Client: The target is a bacterial DUF4279 domain-containing protein: MNTFRFKISLRFFGSSFDPSDLSTELGIKPTRMWKAGERRTTPKGRELEGIYDESYCTFNIERHGEENLSETLERALASFGQYKDIFHRICIEGGRIEFFIGWFSVGNSGDTLPYKLMSKLAELEIDLALDVYGSNETCVETGTEEVE

The starting nanobody, numbered sequentially along its chain, is: EVQLVESGGGLVEAGGSLRLSCVASGLTSDLEYMAWFRQVPGQEREFVSHIRWKSGAAYYADSVKGRFTISRDNAKNAMYLQMNELKPDDTAVYYCAALYSPTTNLAKPSKYDFWGQGTQVTVSS

Backbone model:
């Protein structure tokens, strides 16, 4: 199995939820958030014109010990099972929830996401967003350049 | 301060090609996307294409898919739009834009934080 490094965040988008309330409910501190109606700013806090017309909230999902990608996702999903109704409400109101996965490799790499994991993602209405970074030092799959 | 400067516009016959460039200064590591929009006088800006800055993953409006190619050069802080098989309907002022705030709607001009001044593309029939 080819090795890769990964970083995972859980991202919420929607016009109808309050990021602070979500953070309190989940018991997790977000790394970045804003509420619909707030003044837009750069990440460093410089003001921009206009307001956010949708809320955003992102949480870092830490890898524990020697977990691989699937194990990290399974543990995170198990911890979120009790919030199924909250997640569903965000999605039916036009929002979106995703695991945003940075995938960093030097050469060819791959992994298998078990179908039971995919079933739990679907149950909680969470998308997978893969952001793949491949090195061109030896061998690179060109298909990864079109993945969002 | 982030500044974006477009170039490469001009007059071209239908079926021809142009390559637009957007050179950026003041970009920070938090940049999420860069995009091309276009505008015909009296109309709102229309989404053309976006590129995820770090990965290079590209997305296109249906009207240009297969004809236009977006690319970027992180080392030069530059974004490009290769426009092939140009049609009179592609006539517009083309703008580059930069986005630092993640969003579900990358085609919406109001989501973008910084804009260039635009470059005119005119396609004659």
């Amino acid at each position: 199995m080819n090795t890769f490094r990964f970083k995972i965040s859980l991202r919420f988008f929607g016009s109808s939820f309050d990021p602070s309330d979500l953070s309190t409910e989940l018991g997790i501190k977000p790394t970045r958030m804003w509420k619909a109606g707030e003044r837009r700013t750069t990440p460093k806090g410089r003001e921009l014109e206009g307001i956010y017309d949708e809320s955003y909230c992102t949480f870092n999902i830490e890898r524990h010990g020697e977990e691989n990608l699937s194990e990290t996702l399974e543990r995170a999903l198990a911890s979120f099972g009790q919030y199924k109704d909250i997640f569903h409400r965000i999605c039916i109101e036009g929002g979106r929830i995703e695991f945003f996965i940075g995938w960093f490799s030097v050469g060819n790499s791959g992994d298998t996401l078990p179908y039971k994991l995919m079933s739990k993602l679907a149950e909680l209405e969470i998308d997978l967003a893969l952001d793949v970074y491949g090195s061109n030092e030896t061998c690179v799959e060109t298909g990864t350049e079109e993945v969002e | 301060e982030v500044q974006l400067v477009e170039s490469g516009g001009g007059l071209v016959e239908a079926g021809g090609s142009l390559r637009l460039s957007c050179v950026a200064s003041g970009l920070t590591s938090d940049l999420e996307y860069m995009a091309w929009f276009r505008q015909v006088p009296g109309q709102e800006r229309e989404f053309v294409s976006h590129i995820r800055w770090k990965s290079g993953a590209a997305y296109y409006a249906d009207s240009v898919k297969g004809r236009f190619t977006i690319s970027r050069d992180n080392a030069k802080n530059a974004m490009y739009l290769q426009m092939n098989e140009l049609k009179p309907d592609d006539t517009a002022v083309y703008y580059c834009a930069a986005l630092y705030s993640p969003t579900t709607n990358l085609a919406k001009p109001s989501k973008y934080d910084f804009w260039g001044q635009g470059t005119q593309v005119t396609v004659s029939s």

Consultant: Nothing here is measured; every structure and every effect on binding is a model's prediction.

Client: The first step changes the binder's tyrosine 33 to phenylalanine and lysine 108 to arginine. Would it bind better or worse?

Consultant: Worse than the starting design, by prediction. Tyr33 in CDR1 has no lasting target contact, while Lys108 in CDR3 forms a salt bridge with target Asp53. Arginine keeps the charge, yet the variant cannot be placed reliably on the target. Either edit could be responsible.

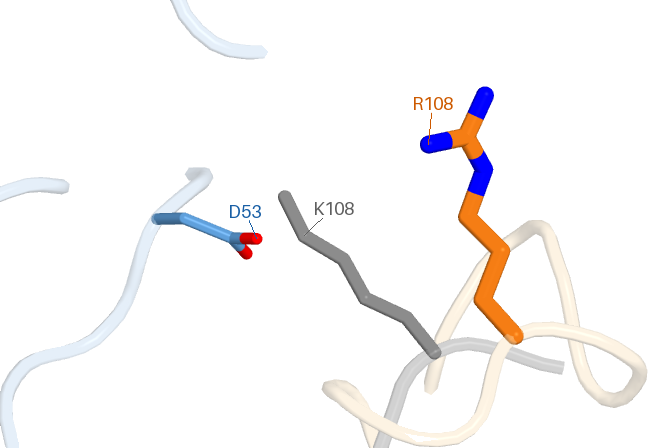
Lysine 108 to arginine near target Asp53, with the old side chain gray, the new one orange and target residues blue. The close-ups each come from a single predicted structure, whose polar contacts are dashed; the text follows the consensus of the predictions, so the two can differ.

Client: Which way does binding move with glutamate 32 to tryptophan plus threonine 104 to asparagine?

Consultant: Downward, in the model. Glu32 in CDR1 only grazes target Arg11 and Arg32. Thr104 in CDR3 rests against target Phe13, Glu54 and Arg96, and hydrogen-bonds to Glu54 through backbone and side chain. The variant's position is uncertain, and the two edits cannot be judged separately.

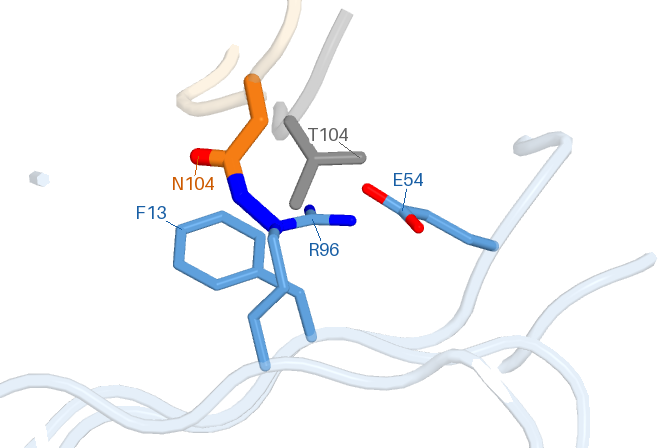
Threonine 104 to asparagine, with target Phe13, Glu54 and Arg96.

Client: Should I prioritize arginine 52 to lysine?

Consultant: No, predicted binding falls. Arg52 in CDR2 lies against target Phe100 and forms a salt bridge with target Asp131. Lysine gives no dependable complex despite its matching charge, which suggests that arginine's reach and flat, branched tip matter here.

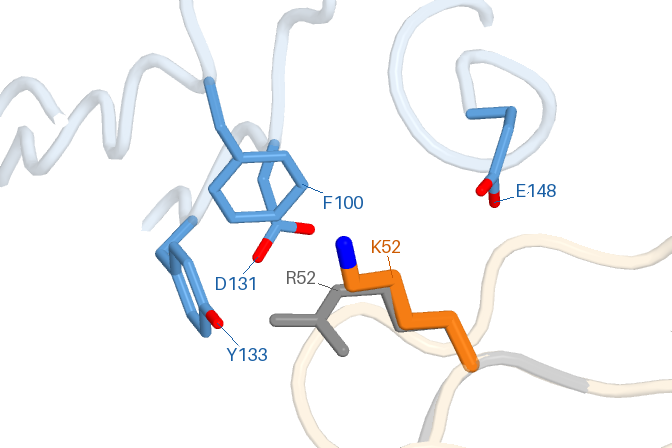
Arginine 52 to lysine, overlaid on the earlier pose, with target Phe100, Asp131, Tyr133 and Glu148.

Client: Up, down or flat for tyrosine 100 to phenylalanine?

Consultant: Flat, as predicted. Tyr100 in CDR3 touches target Pro43 and makes a backbone hydrogen bond to target Arg32; phenylalanine only brushes them. Binder Lys108 also loses its salt bridge, and binder Phe114 leaves target Thr42. The hydroxyl seems dispensable, but without a gain the starting design remains the running best.

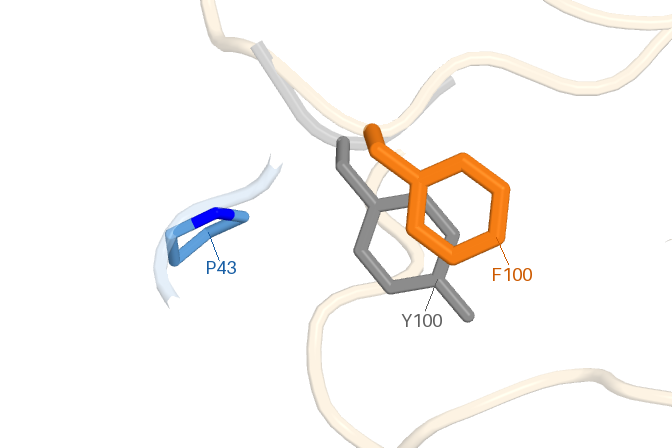
Tyrosine 100 to phenylalanine beside target Pro43.

Client: What does threonine 104 to valine do to the strength of the complex?

Consultant: It is predicted to weaken it, and no clear binding arrangement emerges. Valine has nearly threonine's shape, with a methyl replacing the hydroxyl. The likely cost is the side-chain hydrogen bond to target Glu54.

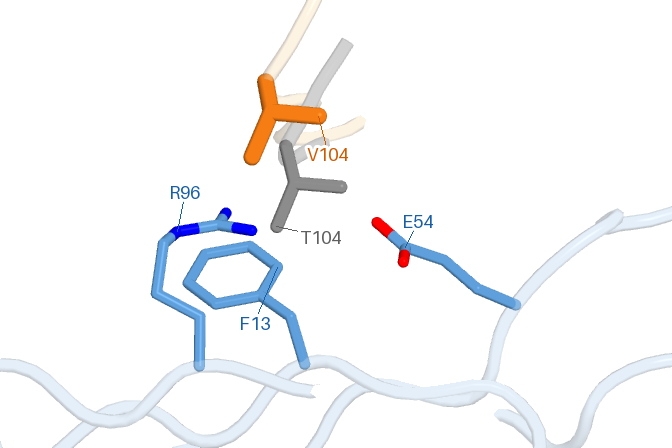
Threonine 104 to valine among target Phe13, Glu54 and Arg96.

Client: Would lysine 54 to leucine with tyrosine 100 to isoleucine bind better or worse than the running best?

Consultant: Worse, the model says. Lys54 in CDR2 leans on target Tyr133, and Tyr100 on target Pro43; the variant has no trustworthy placement. Losing either the charge or the ring could explain that.

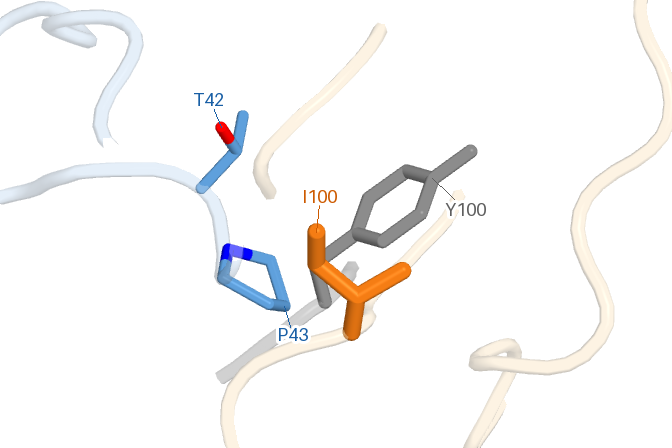
Tyrosine 100 to isoleucine near target Thr42 and Pro43.

Client: In which direction do glycine 56 to proline and proline 102 to isoleucine take binding?

Consultant: Downward, by prediction. Gly56 in CDR2 makes no consistent contact, whereas Pro102 in CDR3 nestles among the target's aromatic Phe13, Trp34 and Tyr56. The new complex is poorly defined. Both edits alter backbone freedom, so either loop might lose its shape.

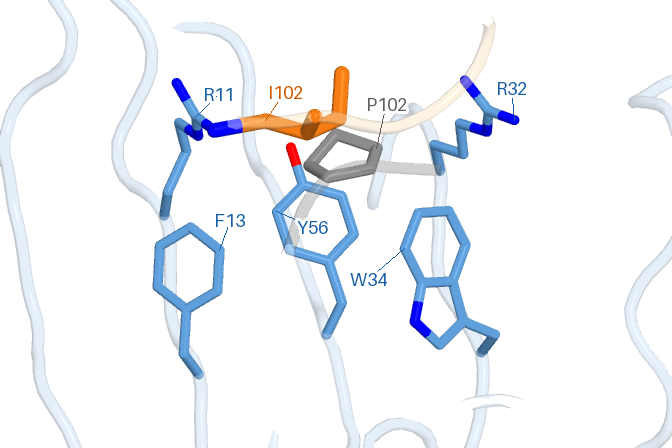
Proline 102 to isoleucine, with target Arg11, Phe13, Arg32, Trp34 and Tyr56.

Client: Is lysine 111 to glutamate worth prioritizing?

Consultant: No, expected binding drops. Lys111 in CDR3 forms salt bridges with target Asp53 and Glu54, and its backbone hydrogen-bonds to target Arg40. Glutamate yields no convincing fit, plausibly because it brings a negative charge to an already acidic patch.

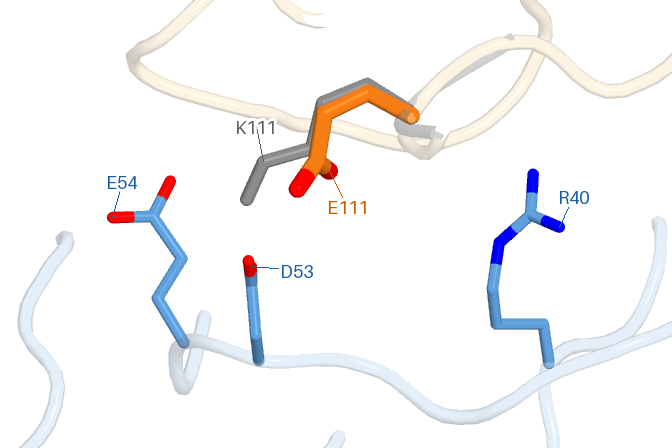
Lysine 111 to glutamate, overlaid on the earlier pose, with target Arg40, Asp53 and Glu54.

Client: Up, down or flat for tyrosine 100 to tryptophan with proline 102 to glycine?

Consultant: Down, as computed, with the binder's position left unresolved. Tryptophan adds bulk where tyrosine meets target Pro43, and glycine removes the rigid ring that sits against target Phe13, Trp34 and Tyr56. Crowding or a looser loop could each account for it.

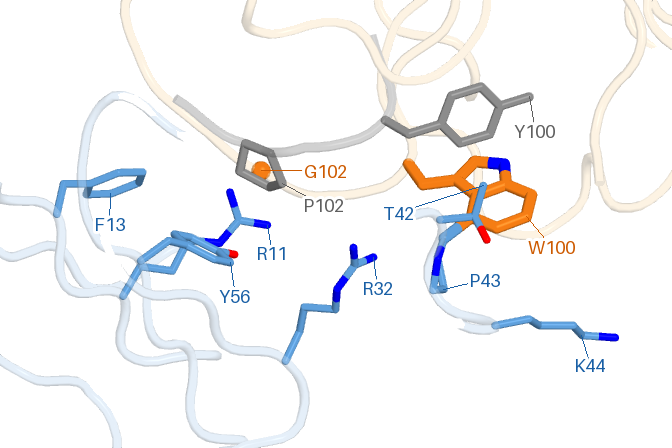
Tyrosine 100 to tryptophan and proline 102 to glycine, with target residues including Phe13, Arg32, Pro43 and Tyr56.

Client: How does threonine 104 to serine affect the complex's strength?

Consultant: It strengthens it in the prediction, and this becomes the running best. Serine keeps the hydrogen bonds to target Glu54 and the contact with target Phe13, but no longer presses against Glu54 and Arg96. Binder Phe114 loses touch with target Thr42. Taken with valine, this suggests the site wants the hydroxyl and is more comfortable without the methyl.

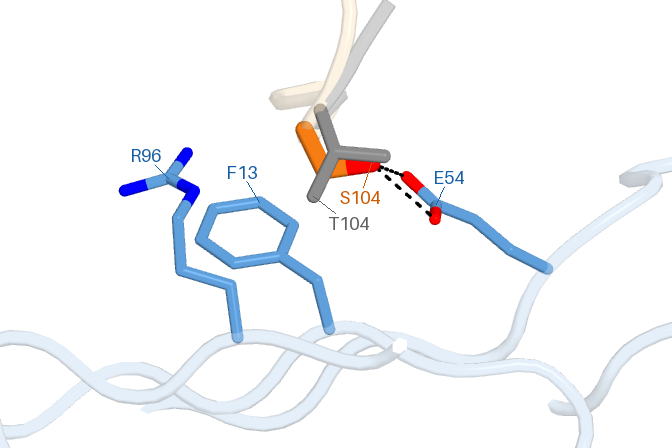
Threonine 104 to serine beside target Phe13, Glu54 and Arg96.

Client: With Ser104 carried forward, would alanine 57 to methionine bind better or worse?

Consultant: Neither; it is predicted to be about the same. Ala57 in CDR2 has no persistent contact, while methionine reaches target Asp131 and Val132. However, binder Glu1 loses its salt bridge to target Arg46, and binder Lys111 its backbone bond to target Arg40. The changes may cancel, and alanine stays.

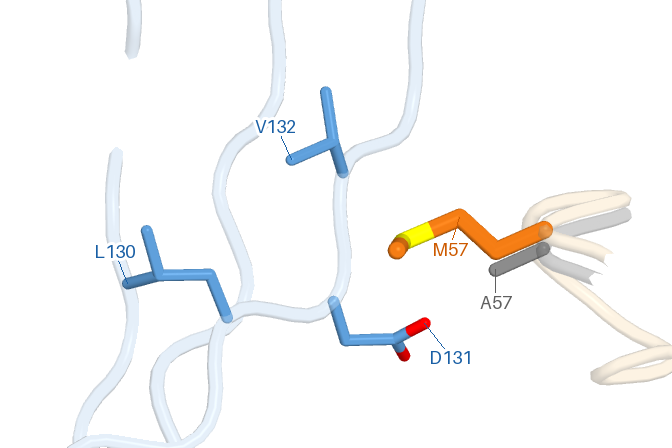
Alanine 57 to methionine near target Leu130, Asp131 and Val132.

Client: Which way does binding go with lysine 54 to arginine?

Consultant: Downward, according to the model. Lysine lies against target Tyr133, but with arginine the binder finds no reliable position. Since the charge is unchanged, the broader tip may fit poorly, though the contacts do not establish why.

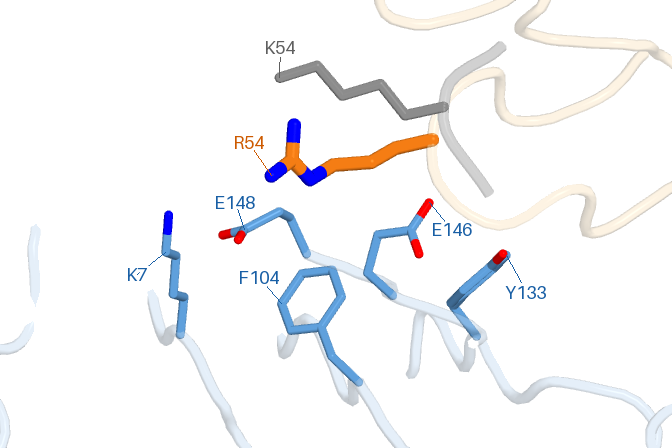
Lysine 54 to arginine, with target Lys7, Phe104, Tyr133, Glu146 and Glu148.

Client: Should I prioritize serine 104 to arginine?

Consultant: No, predicted binding falls sharply. Serine's hydrogen bonds to target Glu54 and contact with target Phe13 give way to an uncertain complex. Arginine is probably too large for this spot, and it brings positive charge near target Arg96.

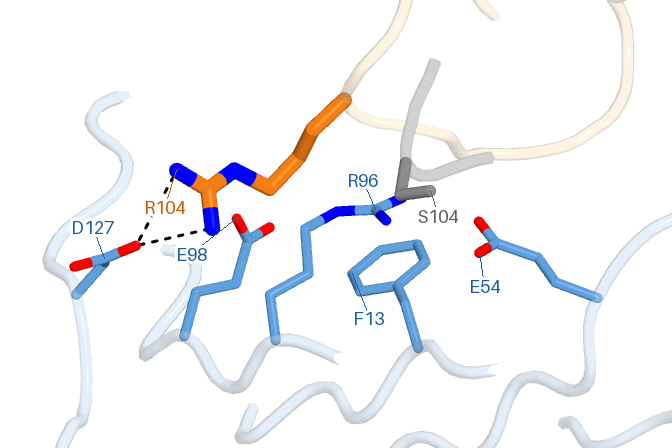
Serine 104 to arginine, with target Phe13, Glu54, Arg96, Glu98 and Asp127.

Client: Up, down or flat for tyrosine 100 to glutamate?

Consultant: Far down, by prediction, with no well-defined placement. Tyrosine offers target Pro43 a flat ring, which a small charged group cannot replace. Since phenylalanine is tolerated, the ring seems to be what counts.

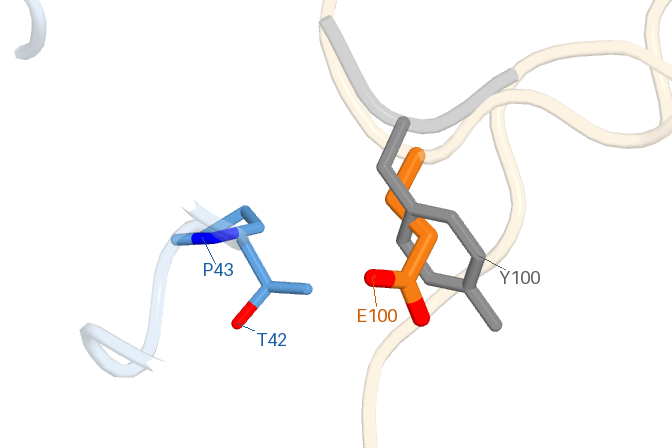
Tyrosine 100 to glutamate, overlaid on the earlier pose, near target Thr42 and Pro43.

Client: What does aspartate 30 to glutamate do to the strength of the complex?

Consultant: It is expected to strengthen it, giving a new running best. Both side chains at this CDR1 position touch target Pro43. The gains lie nearby: binder Leu27 now meets target Lys44, and binder Tyr100 meets target Thr42. The extra methylene may help the binder settle against this target loop.

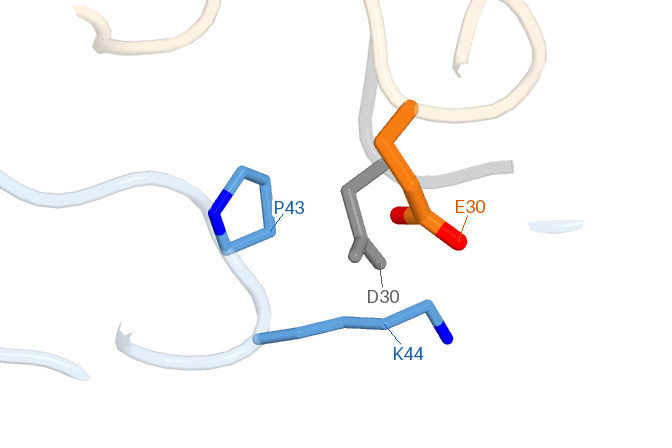
Aspartate 30 to glutamate beside target Pro43 and Lys44.

Client: Keeping Glu30 and Ser104, would serine 101 to tyrosine bind better or worse?

Consultant: Worse than the running best, in the model. Ser101 in CDR3 touches target Trp34, and tyrosine does the same without finding another partner. The contacts do not explain the drop, though the ring may be awkward to accommodate in this loop.

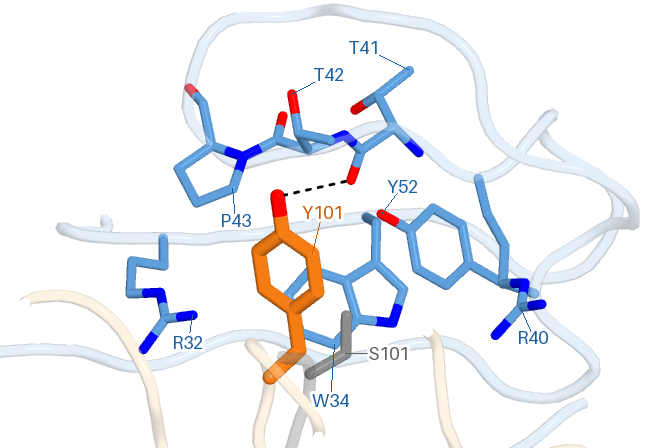
Serine 101 to tyrosine, with target residues including Trp34, Arg40 and Tyr52.

Client: And the direction for serine 101 to tyrosine together with lysine 111 to proline?

Consultant: Upward, as predicted, and both edits join the running best. Tyr101 now lies against target Trp34, Arg40 and Tyr52 and hydrogen-bonds to Arg40. Pro111 gives up lysine's salt bridges and backbone bond, only skimming target Arg40 and Asp53. Binder Ser104 and Asn105 gain hydrogen bonds to target Arg96 and Asp53 respectively, and binder Leu27 reaches target Pro43. Meanwhile, Tyr100 leaves target Thr42 and Ser104 leaves target Phe13.

Since tyrosine alone does worse, proline may reshape CDR3 so that the ring fits, but proline is not tested by itself. Lysine's salt bridges appear expendable here, which supports repulsion as the trouble with glutamate at 111.

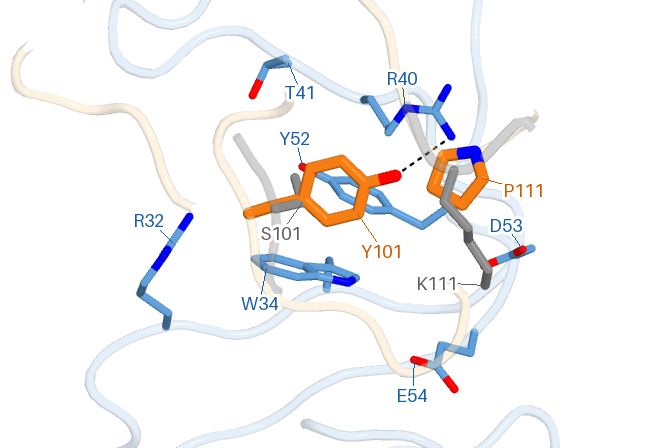
Serine 101 to tyrosine and lysine 111 to proline, with target residues including Trp34, Arg40, Tyr52, Asp53 and Glu54.

Client: Should I prioritize lysine 54 to tyrosine with serine 55 to asparagine?

Consultant: No, computed binding falls. Tyr54 keeps the contact with target Tyr133 and adds target Thr142 and Gly143. Asn55 keeps serine's hydrogen bond to target Asp131 and contact with Tyr133, adding a bond to the backbone of target Val132. Binder Glu30, Tyr100 and Ser110 also gain contacts. But binder Arg52 leaves target Phe100, and binder Leu27 leaves target Pro43 and Lys44. Those losses may outweigh the gains, and neither edit can be singled out.

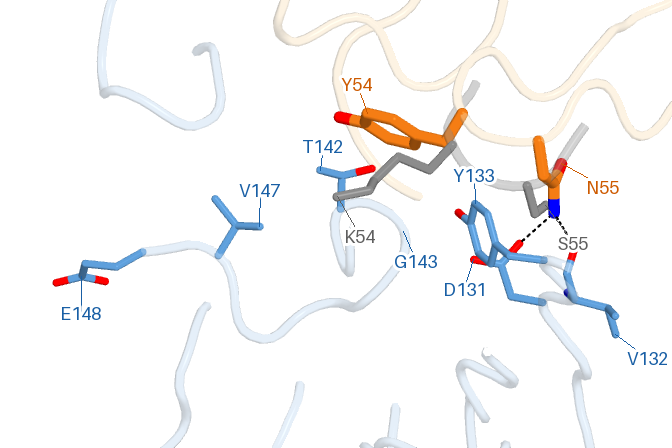
Lysine 54 to tyrosine and serine 55 to asparagine, with target residues including Asp131, Val132, Tyr133, Thr142 and Gly143.

Client: Which design is best overall?

Consultant: The one carrying Glu30, Tyr101, Ser104 and Pro111. It is predicted to bind far better than the start, with a confidently modelled interface.

Its sequence is: EVQLVESGGGLVEAGGSLRLSCVASGLTSELEYMAWFRQVPGQEREFVSHIRWKSGAAYYADSVKGRFTISRDNAKNAMYLQMNELKPDDTAVYYCAALYYPTSNLAKPSPYDFWGQGTQVTVSS

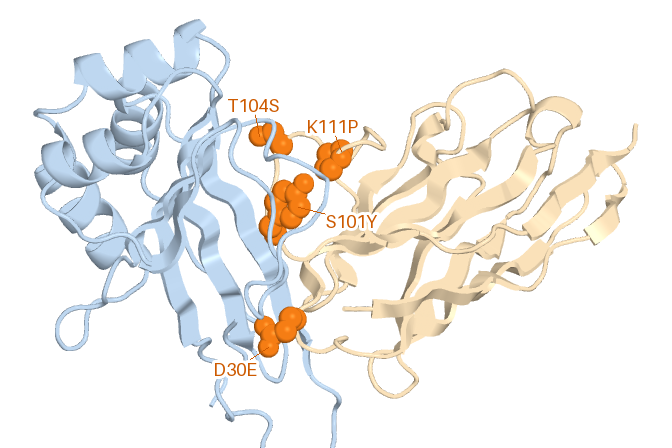
The final complex, with the target pale blue, the binder pale orange and side chains that differ from the start as orange spheres.

Client: What does this target want from a binder?

Consultant: The predictions favor a CDR3 that combines rings with small polar groups. That means an aromatic residue at 100 against target Pro43 and a small hydroxyl at 104, best as serine, bonding to target Glu54 and Arg96. Pro102 sits against target Phe13, Trp34 and Tyr56, though it is never changed alone. Tyr101 is favored beside target Trp34, Arg40 and Tyr52 when paired with Pro111. Binder Thr103, Asn105 and Asp113 supply polar links to target Glu54, Asp53 and Arg40 respectively.

In CDR2, the predictions favor Arg52 against target Phe100 and Asp131, and Lys54 along target Tyr133, with Ser55 bonding to Asp131. In CDR1, they favor Glu30 beside target Pro43, with Leu27 meeting the same loop.

They disfavor glutamate at 100 or 111, a bulky or nonpolar side chain at 104, and exchanging lysine and arginine at 52 or 54. Added contacts bring no predicted gain in the steps where established ones slip away without enough in return, so judge each edit across the whole interface.